Nanobody mutations at the interface with a Desulfovibrionales 8-oxo-dGTP diphosphatase

A loop tryptophan distinguished the site on the target, 8-oxo-dGTP diphosphatase from Desulfovibrionales, where it met all three binding loops (CDRs) of the starting nanobody. All structures and binding effects described here were computed, and none was measured.

Target sequence: MQTIDVVAGVIIKGNRFLAARRSSRMTWSGFWEFPGGKVESGESLNQALRRELEEELSIAALAFSLWKIKEKKSKEHAIRLFFHLVTEFSGTPTPREGQEIAWLTLDEAESFAFLPADEEILAELPLPRQAP

Starting nanobody: DVQLVESGGGLVQAGGSLRLSCAASGFTFSEYVMYWGRQAPGKGREWVSGIDWDDGGTAYASSVKGRFTISRDNAKNTLYLQMNNLKPEDTALYYCARSESPDEYSDTRDYWGQGTQVTVSS

The predicted pose of the binder on its target:
């Protein structure tokens, strides 16, 4: 069994969260997700999250905590997804890897195609959907 | 080598239904994420739907949510797309695809079939 650990940042600002569109070179290309990436050898989860958000978005995560863990298994592979709520950060999210990014309310997210695990996370987010 | 062969396309009236199939060979089908994509005349390729290797994880483009259903039969190495309530804007060449890597977080090149034409008349 090969296991891959992935960190993801659920970055919250007001009633919006930040979404990123997977590049054409990735599995699920063109679908949306929370920013993140693989945990590298020797990294803690916190180190990986900070590194990924700096690399992808040029931001520094200041307040965050592990919120939910999702696991996907087959006979030969396992992926563990560590979703962190990120409530404070410095910098302006600026895509550095050619991805699209968007600040979305939960209502707006319904018109976006998200990865399956990320759609489950959207349903659990503690955000108001949108005041009328 | 990896082969993906789509079938089930055709001409159908708006509001109708079609079921596409993709026969896969040359790899362990159950270990890979599988996709349907489409390309309309004069447009770029777009992803329509994808299904994870555990049958529980599916995703759909907003334009097809509620109308299309992706499924897989790992015993038959076959991917399916049930298309209901078809609209003229669904007219396209539909192709199935597999990622080069089984994990969702590696940069990889997808493998593509040749496609099957779906034409929806008004």
């Amino acid at each position: 069994m090969q296991t891959i650990d992935v960190v993801a940042g659920v970055i919250i600002k007001g009633n919006r969260f930040l979404a990123a569109r997977r590049s054409s070179r990735m599995t699920w290309s063109g679908f949306w997700e929370f920013p993140g990436g693989k945990v590298e050898s020797g990294e803690s989860l916190n180190q990986a999250l900070r590194r990924e958000l700096e690399e992808e978005l040029s931001i520094a995560a200041l307040a965050f905590s592990l919120w939910k863990i999702k696991e996907k298994k087959s006979k030969e592979h396992a992926i563990r997804l560590f979703f962190h709520l990120v409530t404070e950060f410095s910098g302006t999210p600026t895509p550095r890897e050619g991805q699209e990014i968007a600040w979305l309310t939960l209502d707006e997210a319904e018109s976006f195609a998200f990865l399956p695990a990320d759609e489950e996370i959207l349903a659990e987010l503690p955000l108001p959907r949108q005041a009328p | 080598d990896v082969q993906l062969v789509e079938s089930g396309g055709g001409l159908v009236q708006a509001g109708g239904s079609l079921r596409l199939s993709c026969a896969a060979s040359g790899f362990t089908f159950s270990e890979y994420v599988m996709y349907w994509g489409r390309q309309a005349p004069g447009k770029g390729r777009e992803w329509v739907s994808g299904i994870d290797w555990d049958d529980g994880g599916t995703a759909y483009a907003s334009s097809v949510k509620g109308r299309f259903t992706i499924s897989r039969d790992n015993a038959k190495n076959t991917l399916y797309l049930q298309m209901n309530n078809l609209k003229p804007e669904d007219t396209a060449l539909y192709y199935c695809a597999r990622s080069e890597s089984p994990d969702e977080y590696s940069d990889t090149r997808d493998y593509w079939g040749q496609g099957t034409q779906v034409t929806v008349s008004s």

Residues are numbered sequentially along each chain, not by an antibody scheme. The tryptophan, target Trp28, lay against binder Val33, Tyr35, Ala59 and Glu104. Target Lys72 formed salt bridges with binder Asp52 and Glu104, while target Val6, Ile79 and Leu81 offered a hydrophobic patch to binder Tyr105. Each mutant was made from the best binder so far, the incumbent, and compared with it.

(1) p.Thr108Ser left predicted binding about the same, and the starting design stayed. This CDR3 position kept its backbone hydrogen bond to the backbone of target Arg25, which either side chain could support. Serine added a hydrogen bond to target Thr27, without evident benefit.

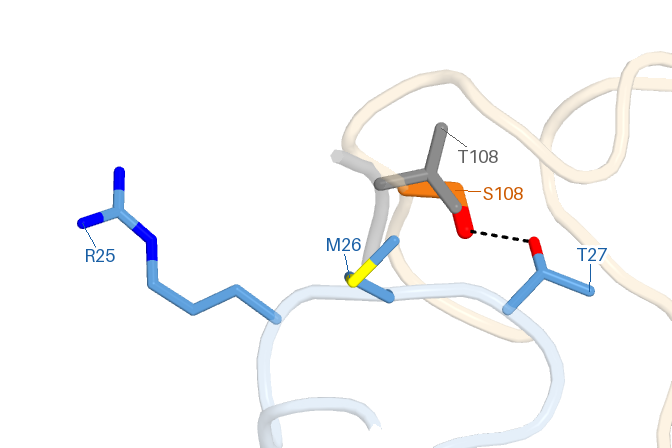
p.Thr108Ser beside target Arg25, Met26 and Thr27, with the old side chain gray, the new one orange and target residues blue. Each close-up shows one of several predicted models, with close polar atoms joined by dashes; the text goes by what most predictions agree on, which may be fewer bonds.

(2) p.Tyr105Leu/p.Asp110Ser was predicted to impair binding. Leucine still touched target Val6 and Lys38 but no longer reached Ile79 or Leu81, and binder Trp47 and Ser106 lost hydrogen bonds. Binder Asp110 had only grazed the target, so poorer filling of the hydrophobic patch seemed the likelier cause, although the mutations were not separated.

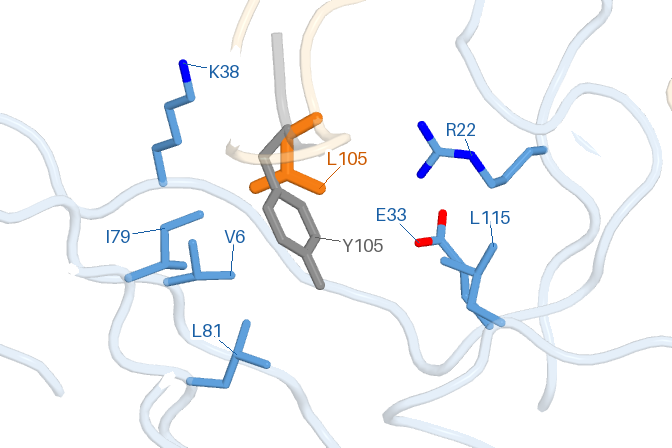
p.Tyr105Leu among target Val6, Lys38, Ile79 and Leu81.

(3) With p.Glu31Asn/p.Thr58Tyr, the modelled interface deteriorated sharply. Glu31 in CDR1 had hydrogen-bonded to target Ser74 and His77, whereas Thr58 in CDR2 had scarcely met the target. The mutant could not be placed reliably, leaving open whether the shorter amide or the bulky ring was responsible.

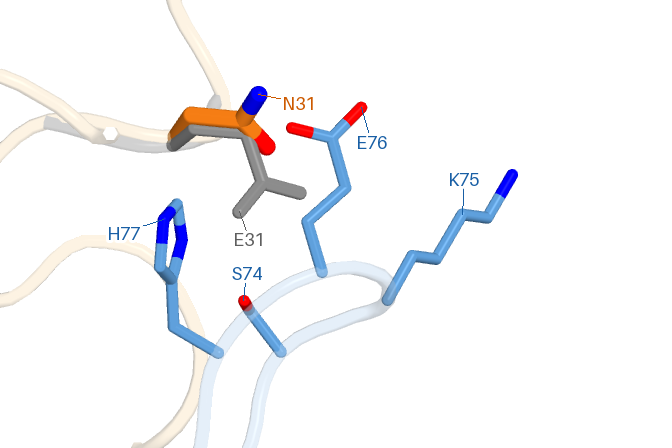
p.Glu31Asn, laid onto the incumbent's pose, near target Ser74, Glu76 and His77.

(4) The predicted effect of p.Thr58Leu/p.Ser101His was neutral, and neither mutation was kept. Leucine only brushed target Pro116, much as threonine had, and neither residue at binder position 101 held a lasting contact. Both positions appeared peripheral.

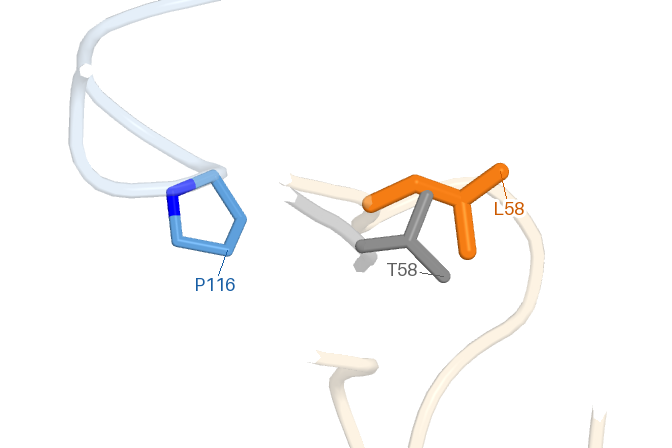
p.Thr58Leu beside target Pro116.

(5) p.Glu104Asp/p.Thr108Ser was predicted to improve binding, and this mutant became the incumbent. Binder Asp104 preserved the salt bridge to target Lys72, the backbone hydrogen bond to Arg22 and the contact with Trp28, and it also met Ile79. Binder Ser108 kept the backbone bond to target Arg25. Since the serine alone had been neutral, the shorter acid probably contributed by fitting more closely at the same charge.

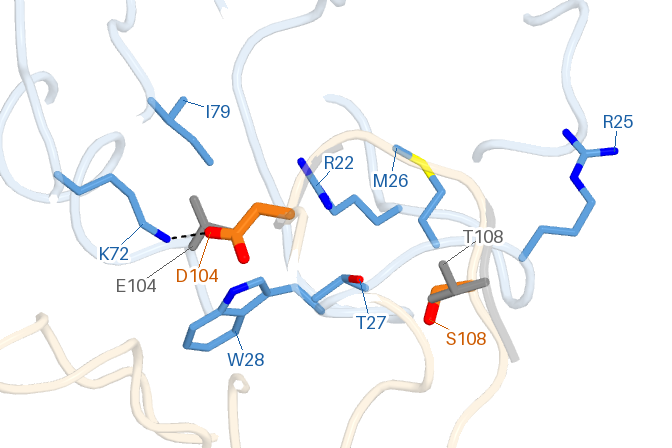
p.Glu104Asp/p.Thr108Ser with target Arg22, Arg25, Trp28, Lys72 and Ile79.

(6) p.Asp107Pro had a negative predicted effect. The CDR3 aspartate had lightly touched target Arg25; proline instead lay against target Phe31, and the binder shifted. Binder Val33 left target Trp28, and binder Trp47 lost a hydrogen bond to target Ser29. Proline restricts the backbone, which may have suited this version of the loop poorly.

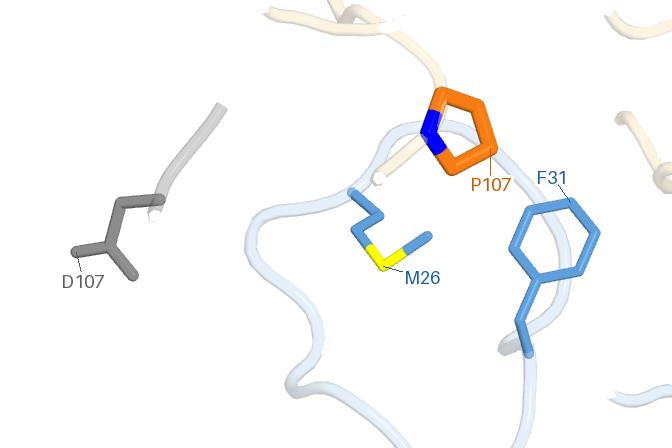
p.Asp107Pro near target Met26 and Phe31, with the old binder laid onto the new pose.

(7) p.Tyr35Leu/p.Asp52Glu/p.Asp107Pro was predicted to impair binding severely. Binder Tyr35 and Asp52 had both rested against target Trp28, with the tyrosine also hydrogen-bonding to its backbone, while binder Asp107 had made little contact. No dependable arrangement emerged for the mutant, so the loss could not be traced to particular contacts.

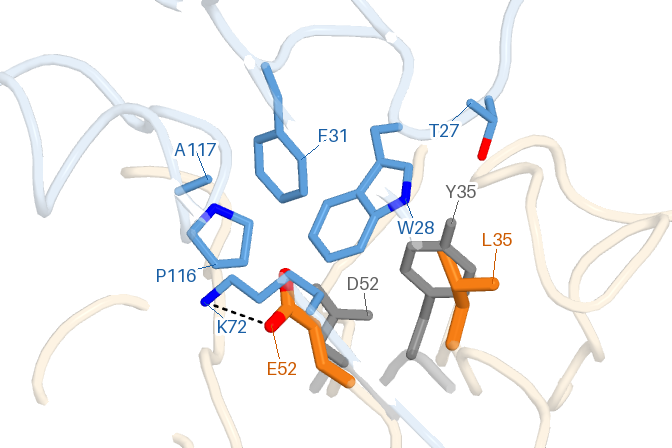
p.Tyr35Leu/p.Asp52Glu around target Thr27, Trp28 and Lys72.

(8) For p.Glu31Arg/p.Ala59Leu/p.Tyr105Leu, the predicted effect was strongly negative. The mutations reversed a charge beside target Ser74 and His77, enlarged a small residue facing target Trp28, Phe31 and Pro116, and removed the ring from the hydrophobic patch. Any of these could have mattered, and the mutant's placement was too uncertain to distinguish them.

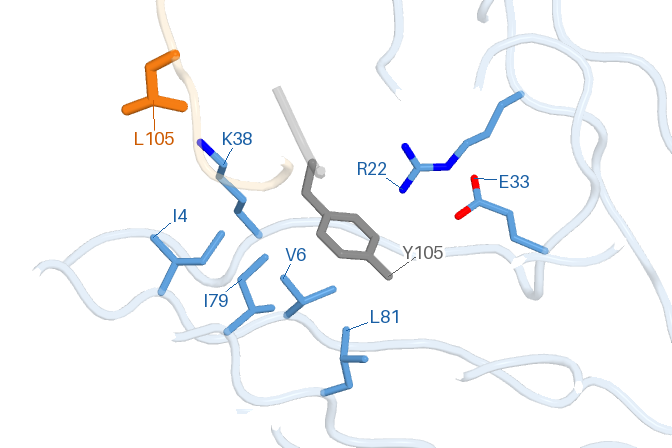
p.Tyr105Leu, laid onto the incumbent's pose, among target Val6, Arg22, Lys38, Ile79 and Leu81.

(9) The modelled interface deteriorated greatly with p.Asp52Tyr/p.Tyr105Gly/p.Ser108Thr. Binder Tyr52 touched target Trp28, Lys72 and Pro116 but lacked the charge for the former salt bridge. Glycine surrendered all the packing of binder Tyr105, and the backbone bond from position 108 to target Arg25 disappeared. Threonine had supported that bond in the starting design, suggesting that its loss followed from the other changes.

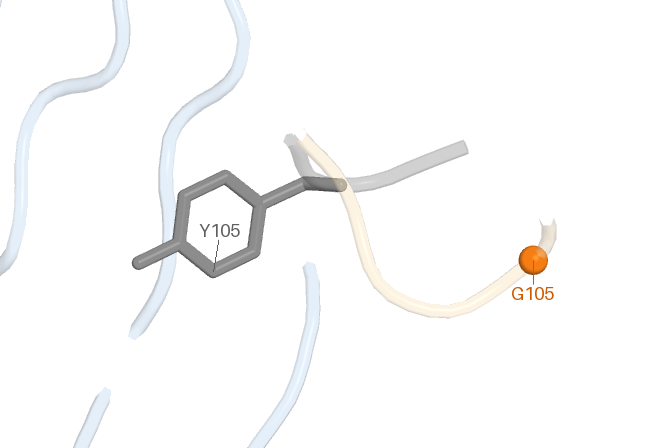
p.Tyr105Gly, with the old binder laid onto the new pose and no target residue near enough to draw.

(10) p.Asp103Val/p.Asp104Trp had a large negative predicted effect. The two CDR3 aspartates had formed salt bridges with target Lys38 and Lys72, respectively. Valine now lay against target Ile4 and Ile79, and tryptophan against target Trp28 and Pro116. This nonpolar contact apparently could not replace the charge pairs and the backbone hydrogen bonds lost with them.

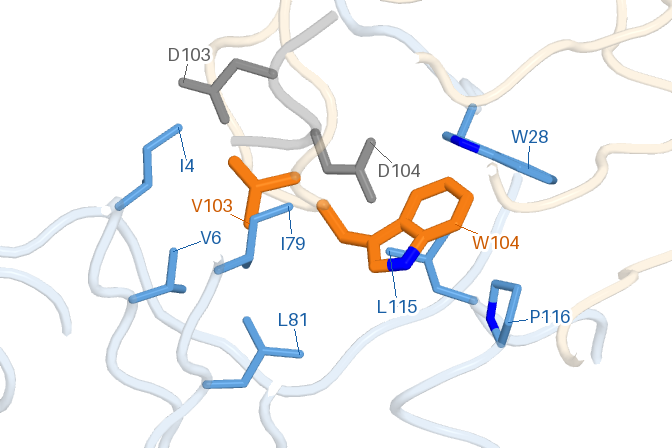
p.Asp103Val/p.Asp104Trp with target Ile4, Trp28, Ile79 and Pro116.

(11) p.Glu31Ala/p.Asp52Tyr/p.Ser108Asn was predicted to impair binding greatly. It removed two carboxylates, one that had hydrogen-bonded to the target loop from Ser74 to His77 and one that had paired with target Lys72, and altered the residue beside target Arg25. Loss of those polar anchors was a plausible cause, but no trustworthy structure was available to confirm it.

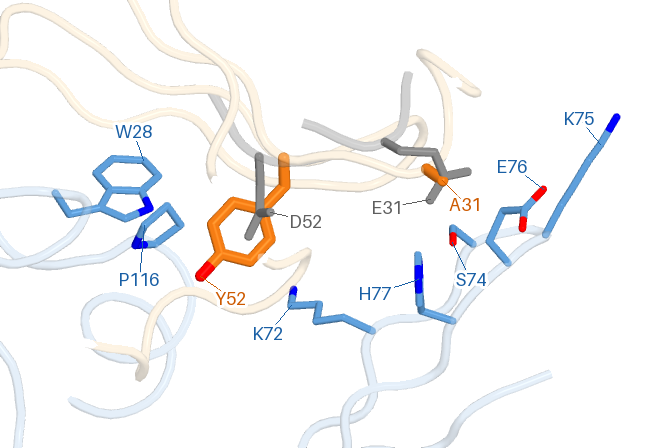
p.Glu31Ala/p.Asp52Tyr near target Trp28, Lys72, Ser74 and His77.

(12) With p.Asp52Glu alone, the modelled interface deteriorated. The longer CDR2 acid retained the salt bridge to target Lys72 but exchanged contact with Trp28 for Pro116, and binder Asp103 lost its backbone hydrogen bond to target Thr27. Conserving the charge was apparently insufficient in this background.

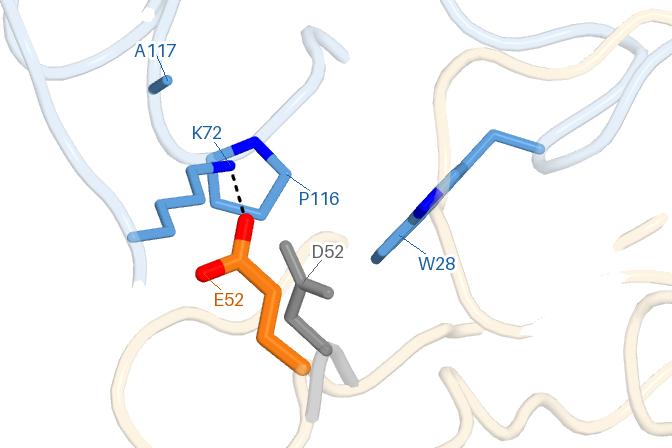
p.Asp52Glu among target Trp28, Lys72 and Pro116.

(13) The predicted effect of p.Trp53Gln/p.Ser108Trp was strongly negative. Trp53 in CDR2 had covered target Lys72, Lys73, Ser74, His77 and Ile79, a surface that glutamine would struggle to span. Tryptophan at binder position 108 might also have crowded the target loop at Arg25. Both explanations remained tentative because the mutant had no reliable placement.

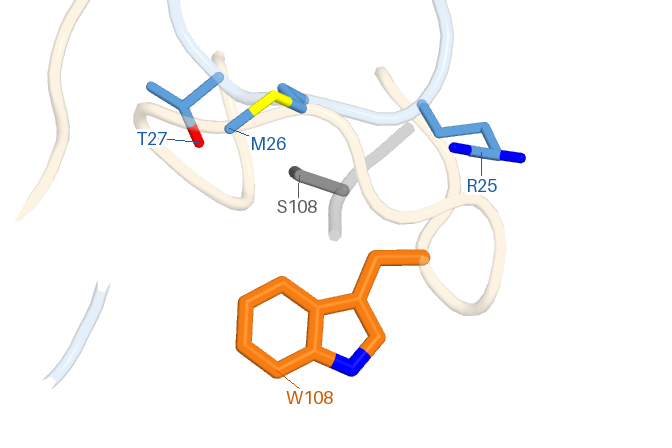
p.Ser108Trp, laid onto the incumbent's pose, beside target Arg25, Met26 and Thr27.

(14) p.Asp52Glu/p.Asp104Glu/p.Asp107Pro was predicted to impair binding severely. The binder shifted, its Glu52 pairing with target Lys70 instead of Lys72 and its Pro107 meeting target Phe31. Binder position 104 lost its hold on target Arg22, Trp28 and Lys72. Glutamate had made those contacts in the starting design, so the combination was the probable cause.

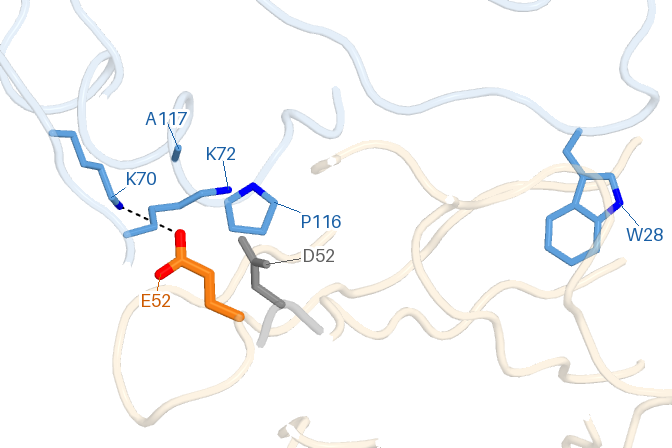
p.Asp52Glu with target Trp28, Lys70, Lys72 and Pro116.

(15) With p.Asp52Glu/p.Ser99Pro/p.Asp107Pro, the modelled interface improved, and all three mutations were carried forward. Binder Glu52 kept the salt bridge to target Lys72 and touched both Trp28 and Pro116. Binder Pro99 lay against target Thr27, as serine had, while binder Pro107 skimmed target Arg25 and Met26. Two of these mutations had been unfavorable alone, suggesting that Pro99 shaped CDR3 to accommodate them; the contacts themselves changed little.

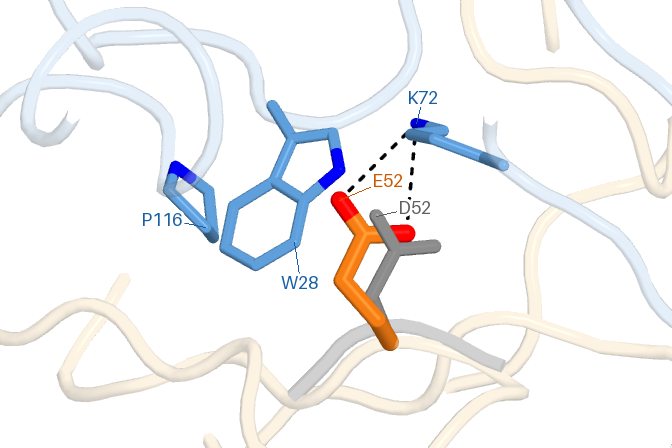
p.Asp52Glu beside target Trp28, Lys72 and Pro116.

(16) p.Ile51Tyr/p.Pro102Ala made no appreciable difference to predicted binding, and the incumbent stood. Tyrosine, like isoleucine, hardly reached target Trp28, and alanine maintained the proline's contact with target His77. That contact apparently did not require a ring.

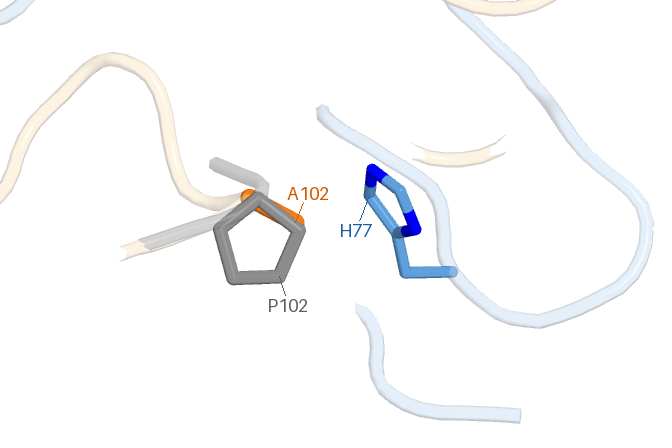
p.Pro102Ala beside target His77.

(17) p.Tyr35Leu had a positive predicted effect and was retained. The CDR1 leucine stayed against target Trp28 but gave up the hydrogen bond to its backbone and the contact with Thr27. Binder Asp104 exchanged a backbone hydrogen bond to target Thr27 for packing. These contacts did not explain the gain, although a smaller nonpolar group may have fitted better. The mutant differed from mutant 7 only by Pro99, which isolated that proline's importance in this background.

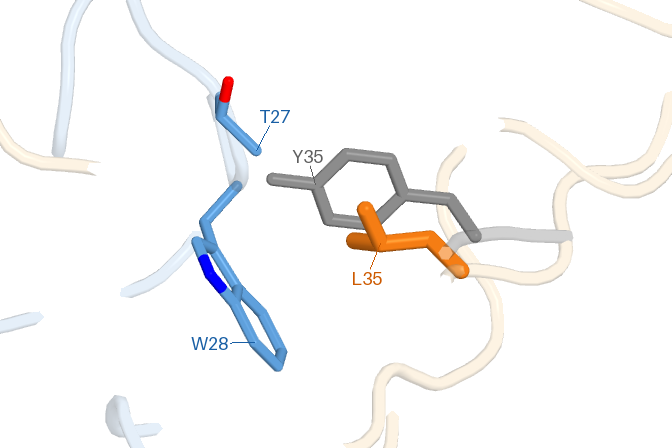
p.Tyr35Leu next to target Thr27 and Trp28.

(18) p.Gly57Tyr was predicted to impair binding greatly. The CDR2 glycine had just grazed target Pro116, whereas tyrosine pressed against it and hydrogen-bonded to target Glu120. Meanwhile, CDR3 lost packing with target Thr27 and Arg22 and its backbone bond to Arg25. The added bulk may have gained local contacts at the cost of seating CDR3.

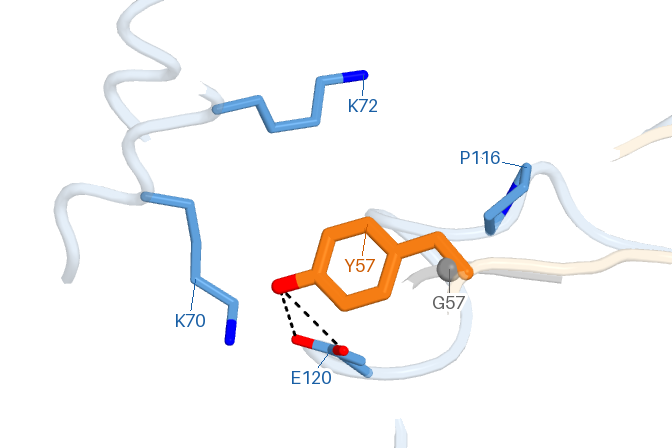
p.Gly57Tyr among target Lys70, Lys72, Pro116 and Glu120.

The best design was mutant 17, which carried p.Tyr35Leu/p.Asp52Glu/p.Ser99Pro/p.Glu104Asp/p.Asp107Pro/p.Thr108Ser. It was predicted to bind far better than the starting nanobody, and its interface was modelled with moderate confidence.

Final nanobody: DVQLVESGGGLVQAGGSLRLSCAASGFTFSEYVMLWGRQAPGKGREWVSGIEWDDGGTAYASSVKGRFTISRDNAKNTLYLQMNNLKPEDTALYYCARPESPDDYSPSRDYWGQGTQVTVSS

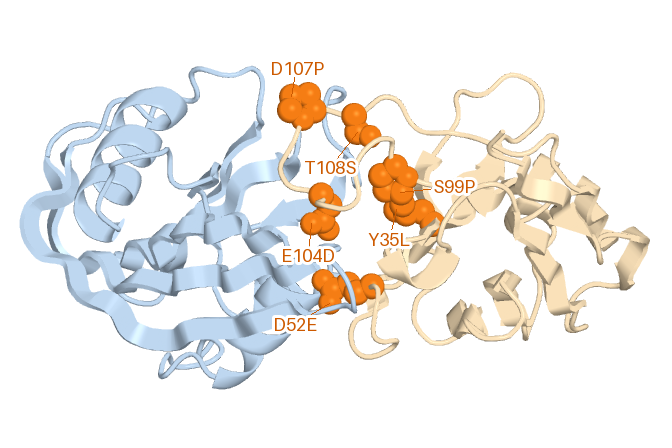
The final complex, with the target pale blue, the binder pale orange and side chains differing from the start as orange spheres.

Overall, the predictions favored a binder that paired target Lys72 with two acids and surrounded target Trp28 with modest nonpolar side chains. The acids sat at binder positions 52 and 104, with aspartate preferred at 104, and binder Val33, Leu35 and Ala59 supplied the nonpolar contacts. Binder Glu52 and Pro107 were favorable only in designs that also held Pro99, so those three were best treated as a set.

The favored designs also kept large aromatics at binder positions 53 and 105 on either side of their shared contact, target Ile79. They had a hydrogen-bonding glutamate at 31 for target Ser74 and His77, and a small residue at 108 whose backbone paired with target Arg25. Evidence for these four positions came mostly from combined mutations. The predictions argued against removing the acids, shrinking those two aromatics or adding bulk at binder position 57, even where the replacement made new contacts of its own.